# Substitutions in a nanobody against a prevent-host-death protein

The nanobody covered a surface of short strands and adjoining loops, edged by helices, on a prevent-host-death protein from Actinomycetes. Its framework and CDR2 lay over the strands, while all three CDRs met the loops.

Target sequence: MNAVHFDSYTDARTHLKTLLDAAERGCVATVRRESVLTALVDVERLRRYLAAVSPSHAEALPEAEGWSIFIPGLPVAADGPTFDQAVTEMIEALREYAEDWQDHLLDAPNHRENWGLVQLISLSDDDQLREWLVGAR

Starting nanobody: EVQLQESGGGLVQAGGSLRLSCAASGSIDSINTMGWYRQAPGKQREVVAVIFDNGKTIYVDSVKGRFTISRDNAKNTVYLQMNSLKPEDTAVYYCNVAYGGYSGDNEWGKGTLVTVSS

All structures and binding outcomes here were predicted by computer, not measured. Numbering is sequential along each chain and follows no antibody scheme. Each trial altered the working design, meaning the best nanobody up to that point.

## 1. Positions 32 and 56

Phenylalanine in place of Asn32 (CDR1), with tryptophan in place of Lys56 (CDR2), pushed predicted binding sharply downward. Asn32 had hydrogen-bonded to the target backbone at Gly73 and Asn110, and Lys56 at Ala77. The variant could not be placed reliably. Lost bonds or added bulk may have been responsible, but neither substitution could be singled out.

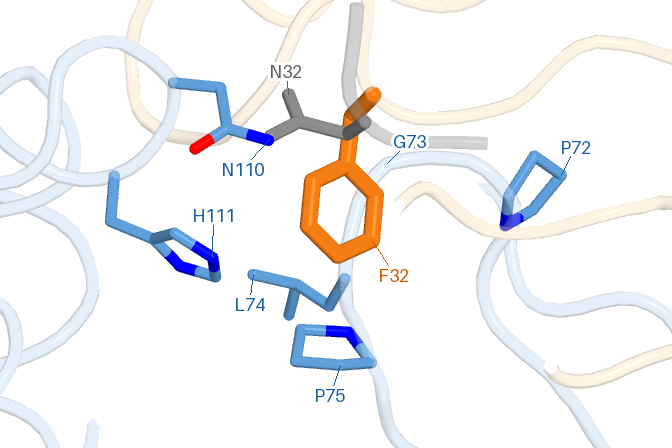
Phenylalanine (orange) in place of Asn32 (gray), with target residues in blue, including Gly73, Asn110 and His111. Only one of the repeated predictions is pictured each time, with dashes for its possible hydrogen bonds; only those that persist from model to model count as bonds in the text.

## 2. Position 101

Once histidine stood in place of Gly101 in CDR3, the modelled interaction was severely undermined. Glycine had only grazed target Asn114, and the variant had no dependable binding geometry. The loop may have needed glycine's small size or backbone freedom.

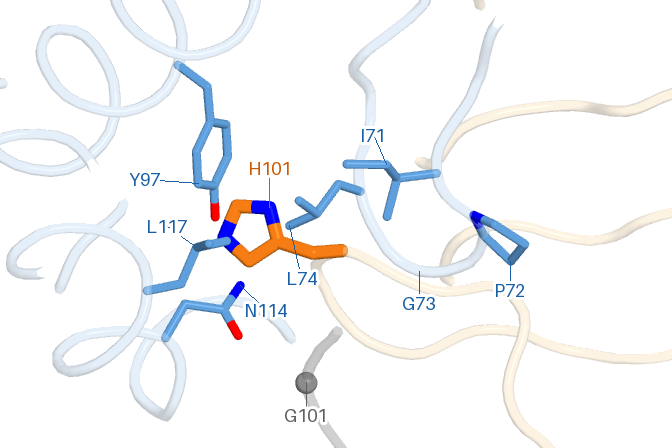
Histidine in place of Gly101, overlaid on the earlier pose near target Leu74, Asn114 and Leu117.

## 3. Position 30

With leucine in place of Ser30 in CDR1, the nanobody seemed, in the prediction, to bind more strongly. Serine had brushed target Asn110, whereas leucine packed against target Pro109. This nonpolar contact may have outweighed binder Asn32 losing its bond to target Gly73 and its packing on Asn110. The variant became the working design.

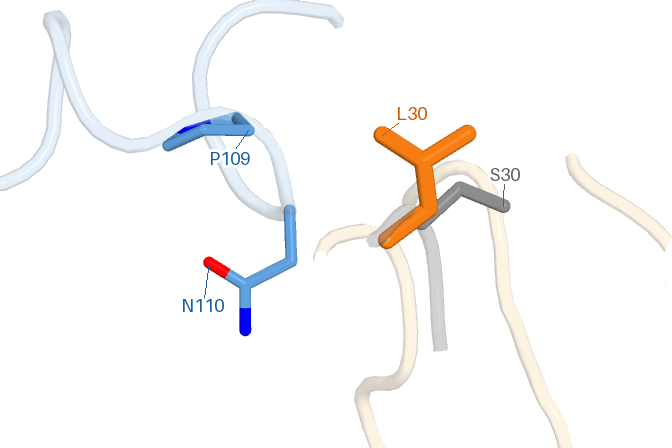
Leucine in place of Ser30, beside target Pro109 and Asn110.

## 4. Positions 30 and 31

This CDR1 variant carried phenylalanine in place of Leu30 and valine in place of Ile31, and its computed binding was far weaker than the working design's. Phenylalanine kept the packing on target Pro109 and added Asn110. Valine, however, made no lasting contact, whereas the Ile31 backbone had hydrogen-bonded to target Asn110. Either substitution could have shifted the loop.

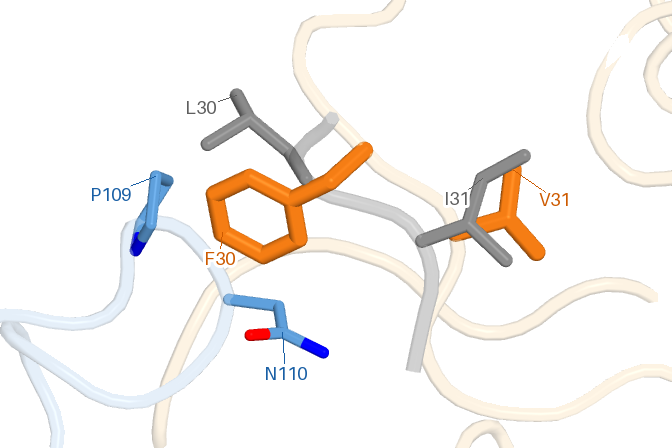
Phenylalanine in place of Leu30 and valine in place of Ile31, near target Pro109 and Asn110.

## 5. Position 54

Tyrosine in place of Asn54 in CDR2 made predicted binding much weaker. Asparagine had rested against target Pro75, and no trustworthy arrangement emerged with tyrosine. The aromatic ring may have fitted poorly there, or the loop may have relied on asparagine for its shape.

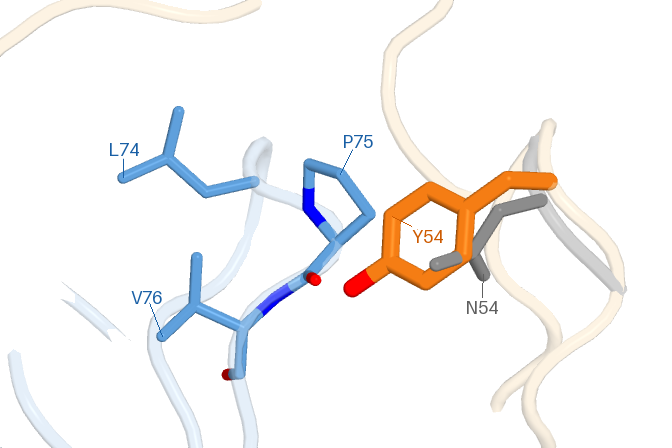
Tyrosine in place of Asn54, overlaid on the earlier pose beside target Leu74, Pro75 and Val76.

## 6. Position 59

Asparagine in place of Tyr59 in CDR2 left the nanobody about equally potent in predicted binding. A glancing contact with target Leu61 gave way to one with Glu63, suggesting a peripheral position. Binder Asn32 regained its bond to target Gly73, while binder Tyr102 lost its packing on target Leu117. The substitution was not kept.

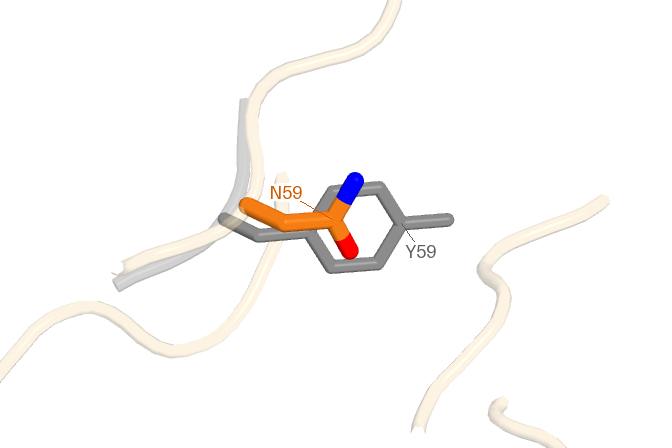
Asparagine in place of Tyr59, with no target residue close enough to draw.

## 7. Positions 32 and 102

Leucine in place of Asn32 (CDR1), with serine in place of Tyr102 (CDR3), pushed computed binding upward, and both entered the working design. Asn32 had packed on target Gly73 and bonded to the backbone of Asn110. Leucine lay against target Gly73, Leu74, Pro75 and His111, a largely nonpolar patch that plausibly suited it.

Tyr102 had reached target Ser54, Ser56, Ile71, Leu74 and Leu117, with hydrogen bonds to Pro55, Ser56 and Asn114; serine retained only the Ser54 packing. Binder Thr33 moved its hydrogen bond from the target backbone at Gly73 to Pro72, and binder Asn54 eased off target Pro75. This trial could not divide the credit between the substitutions.

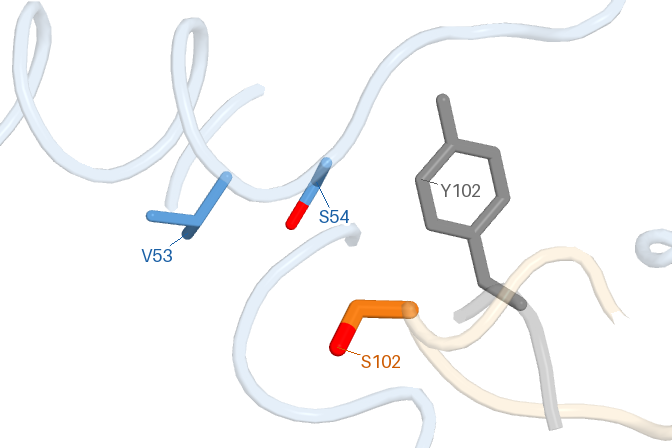
Serine in place of Tyr102 near target Val53 and Ser54, with the old binder overlaid on the new pose.

## 8. Positions 30 and 102

Once serine was restored in place of Leu30 and tyrosine in place of Ser102, the predicted interaction was weakened. Packing on target Pro109 dwindled to light contact with Pro109 and Asn110. Tyrosine kept target Ser54 and added Gly116 and Leu117, so wider contact did not ensure a better design.

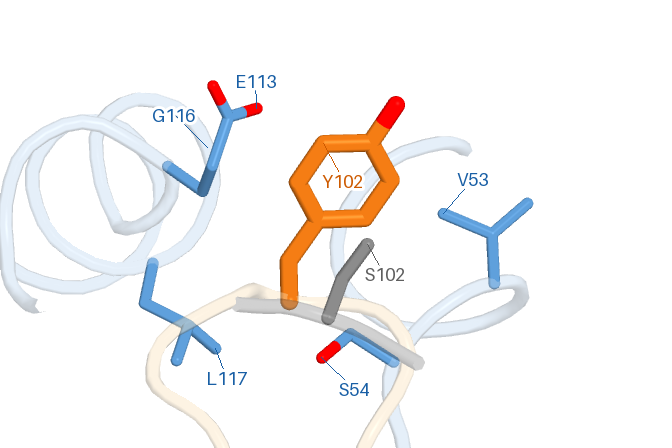
Tyrosine in place of Ser102, near target Ser54, Gly116 and Leu117.

## 9. Position 30

With methionine in place of Leu30, the modelled nanobody seemed to bind about as strongly as the working design. Both nonpolar side chains leaned on target Pro109, apparently doing the same job. Leucine stayed.

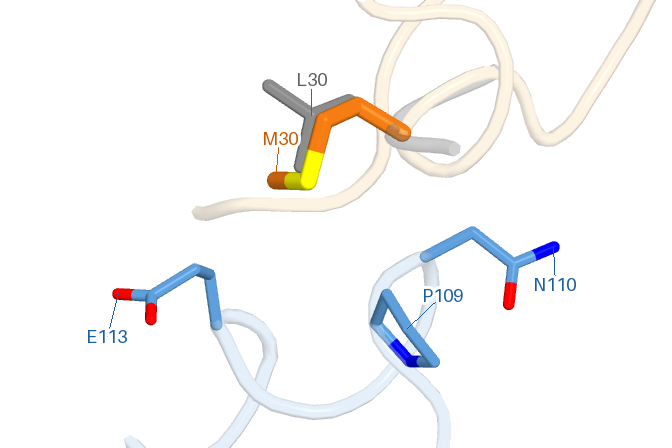
Methionine in place of Leu30, beside target Pro109, Asn110 and Glu113.

## 10. Positions 30 and 101

This variant had serine in place of Leu30 and histidine in place of Gly101, and its predicted binding was far weaker. Position 30 traded target Pro109 for Asn110. The glycine backbone had hydrogen-bonded to target Asn114; histidine instead bonded to Ser54, Pro55 and Ser56, with packing that extended to Leu74 and Trp132.

Binder Thr33 gained a bond to target Gly73, but Ile31 lost its bond to target Asn110, and Leu32 left target Leu74 and Pro75. Accommodating histidine may have unseated CDR1, consistent with its cost in trial 2.

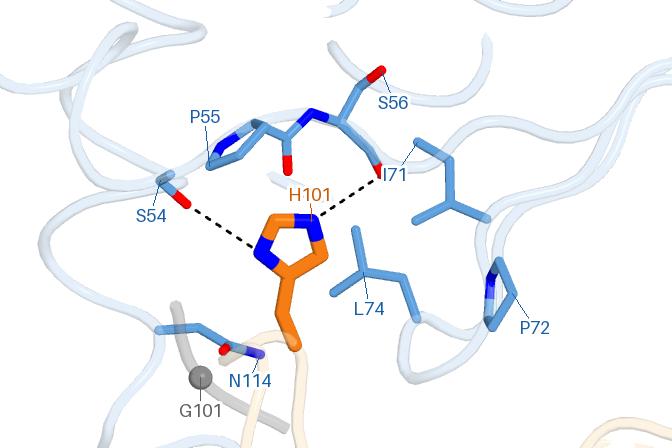
Histidine in place of Gly101, among target Ser54, Pro55, Ser56, Leu74 and Asn114.

## 11. Position 29

Asparagine in place of Asp29 in CDR1 made essentially no difference to computed binding. Both packed against target Pro109, and asparagine added a backbone-to-backbone hydrogen bond with target Asn110. The negative charge appeared dispensable, but the working design kept aspartate.

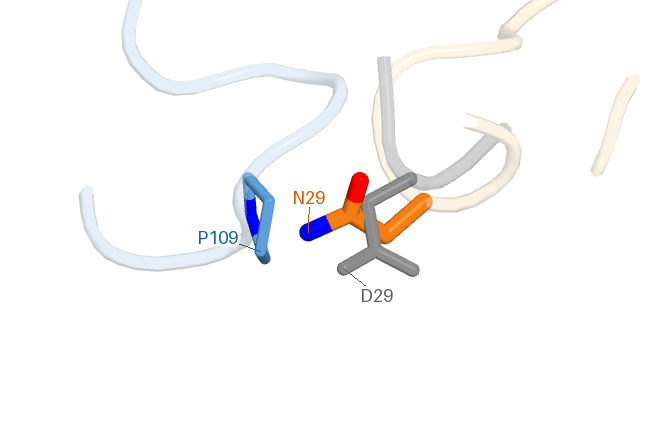
Asparagine in place of Asp29, beside target Pro109.

## 12. Position 54

Valine in place of Asn54 rendered the nanobody less potent in predicted binding. Asparagine had skimmed target Pro75; valine held no consistent contact, and binder Phe52 lost its packing on target Leu74. Since tyrosine had also fared poorly, asparagine may have helped by shaping CDR2.

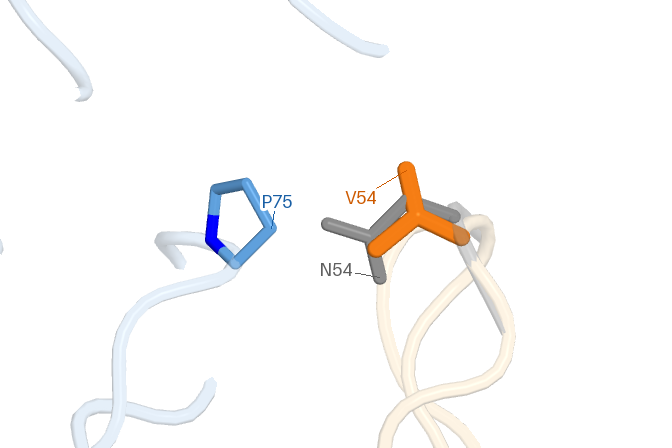
Valine in place of Asn54, near target Pro75.

## 13. Position 31

Leucine in place of Ile31 drove modelled binding steeply downward. The backbone hydrogen bond to target Asn110 faded to a marginal contact. That bond had also vanished in the valine-containing variant of trial 4, suggesting that isoleucine's particular shape held the backbone in position.

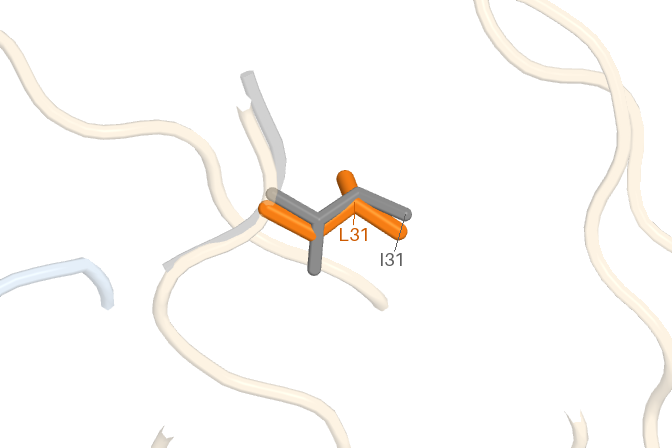
Leucine in place of Ile31, with no target residue near enough to show.

## 14. Positions 32 and 100

Once tyrosine was put in place of Leu32 (CDR1) and arginine in place of Gly100 (CDR3), the predicted interaction was badly undermined. Leucine had covered the patch around target Leu74, while glycine had lightly touched target Gly73, Asn110 and Asn114. The variant's placement was too uncertain to interpret, though either larger side chain could have caused crowding.

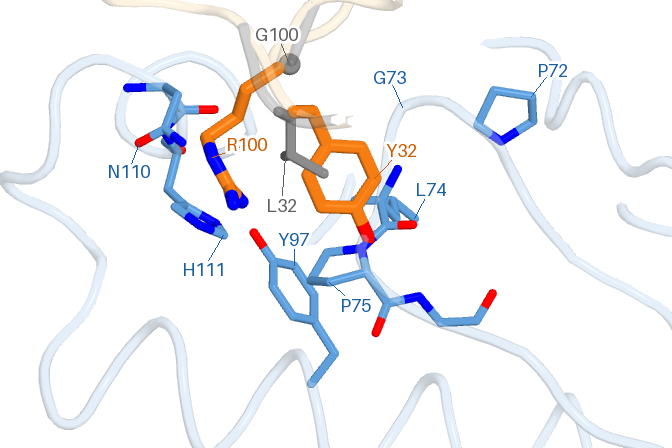
Tyrosine in place of Leu32 and arginine in place of Gly100, overlaid on the earlier pose near target Gly73, Leu74, Pro75 and Asn110.

## 15. Position 30

With serine in place of Leu30 as the sole substitution, computed binding seemed about as strong as the working design's. Packing on target Pro109 gave way to a faint contact with Asn110. Leucine was retained, although its earlier benefit apparently depended on the surrounding sequence. This pointed to Tyr102 and His101 as the main liabilities in trials 8 and 10.

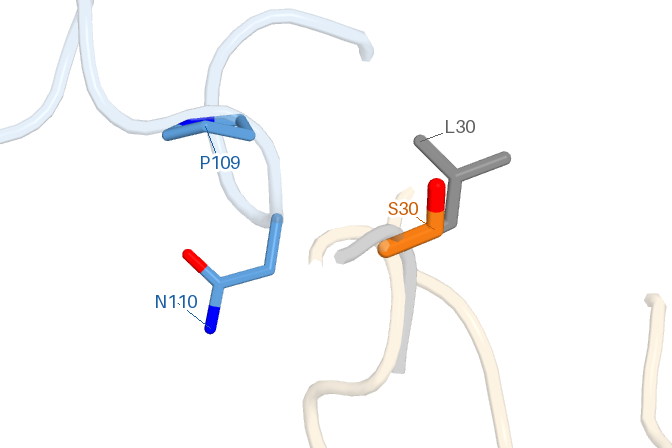
Serine in place of Leu30, beside target Pro109 and Asn110.

## 16. Positions 31 and 99

This variant combined methionine in place of Ile31 (CDR1) with leucine in place of Tyr99 (CDR3), and its predicted binding was much weaker. Ile31 had supplied the backbone bond to target Asn110, and Tyr99 had just reached target Gly73. No reliable complex emerged, so contacts could not show which substitution mattered.

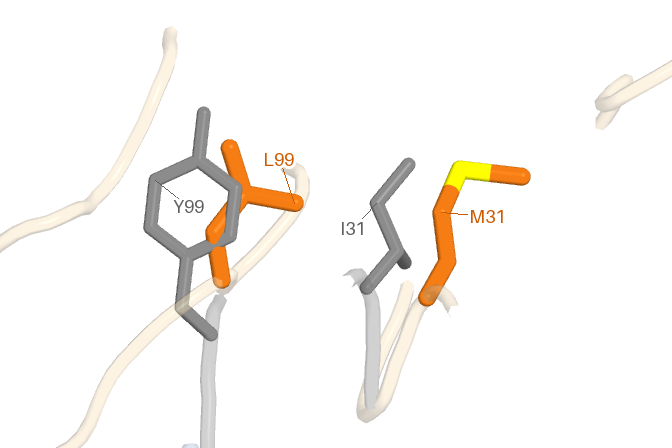
Methionine in place of Ile31 and leucine in place of Tyr99, overlaid on the earlier pose with no target residue in drawing range.

## The resulting design and the target's preferences

The best design came from trial 7. It carried Leu30, Leu32 and Ser102 and was predicted to bind far better than the starting nanobody, with moderate confidence in its interface.

Final sequence: EVQLQESGGGLVQAGGSLRLSCAASGSIDLILTMGWYRQAPGKQREVVAVIFDNGKTIYVDSVKGRFTISRDNAKNTVYLQMNSLKPEDTAVYYCNVAYGGSSGDNEWGKGTLVTVSS

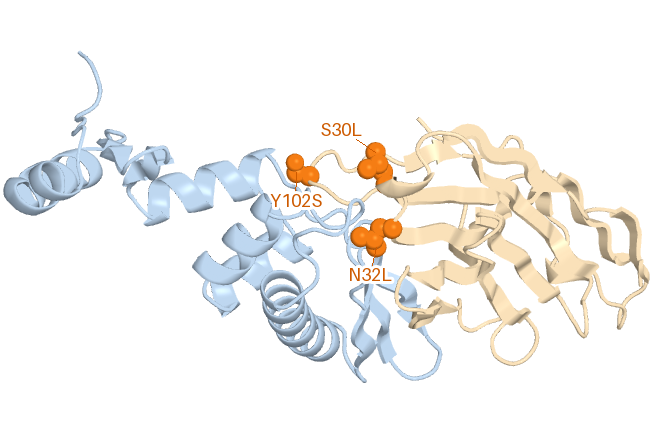
The final complex, with the target pale blue, the nanobody pale orange and its substituted side chains as orange spheres.

The modelled interface rested on a hydrophobic core that no trial altered: binder Val47, Val50, Phe52 and Ile58 around target Phe70. Polar links flanked it, from binder Tyr37 to target Glu59, Lys64 to Glu63, Asp53 to Asn110 and His111, and Thr33 and Lys56 to the target backbone.

Among the positions varied, the predictions favored a medium-sized aliphatic leucine at binder position 32, against target Leu74 and Pro75, paired with a small serine at 102. They favored keeping Ile31 and Gly101, whose backbones bonded to target Asn110 and Asn114, and keeping Asn54 in CDR2. Binder positions 29 and 59 tolerated asparagine, and position 30 accepted leucine, methionine or serine in the final background.

The predictions disfavored histidine at 101, tyrosine or valine at 54, leucine at 31 and probably a return to tyrosine at 102. Aromatic residues at 32 also warranted caution, although they were tried only alongside other bulky substitutions.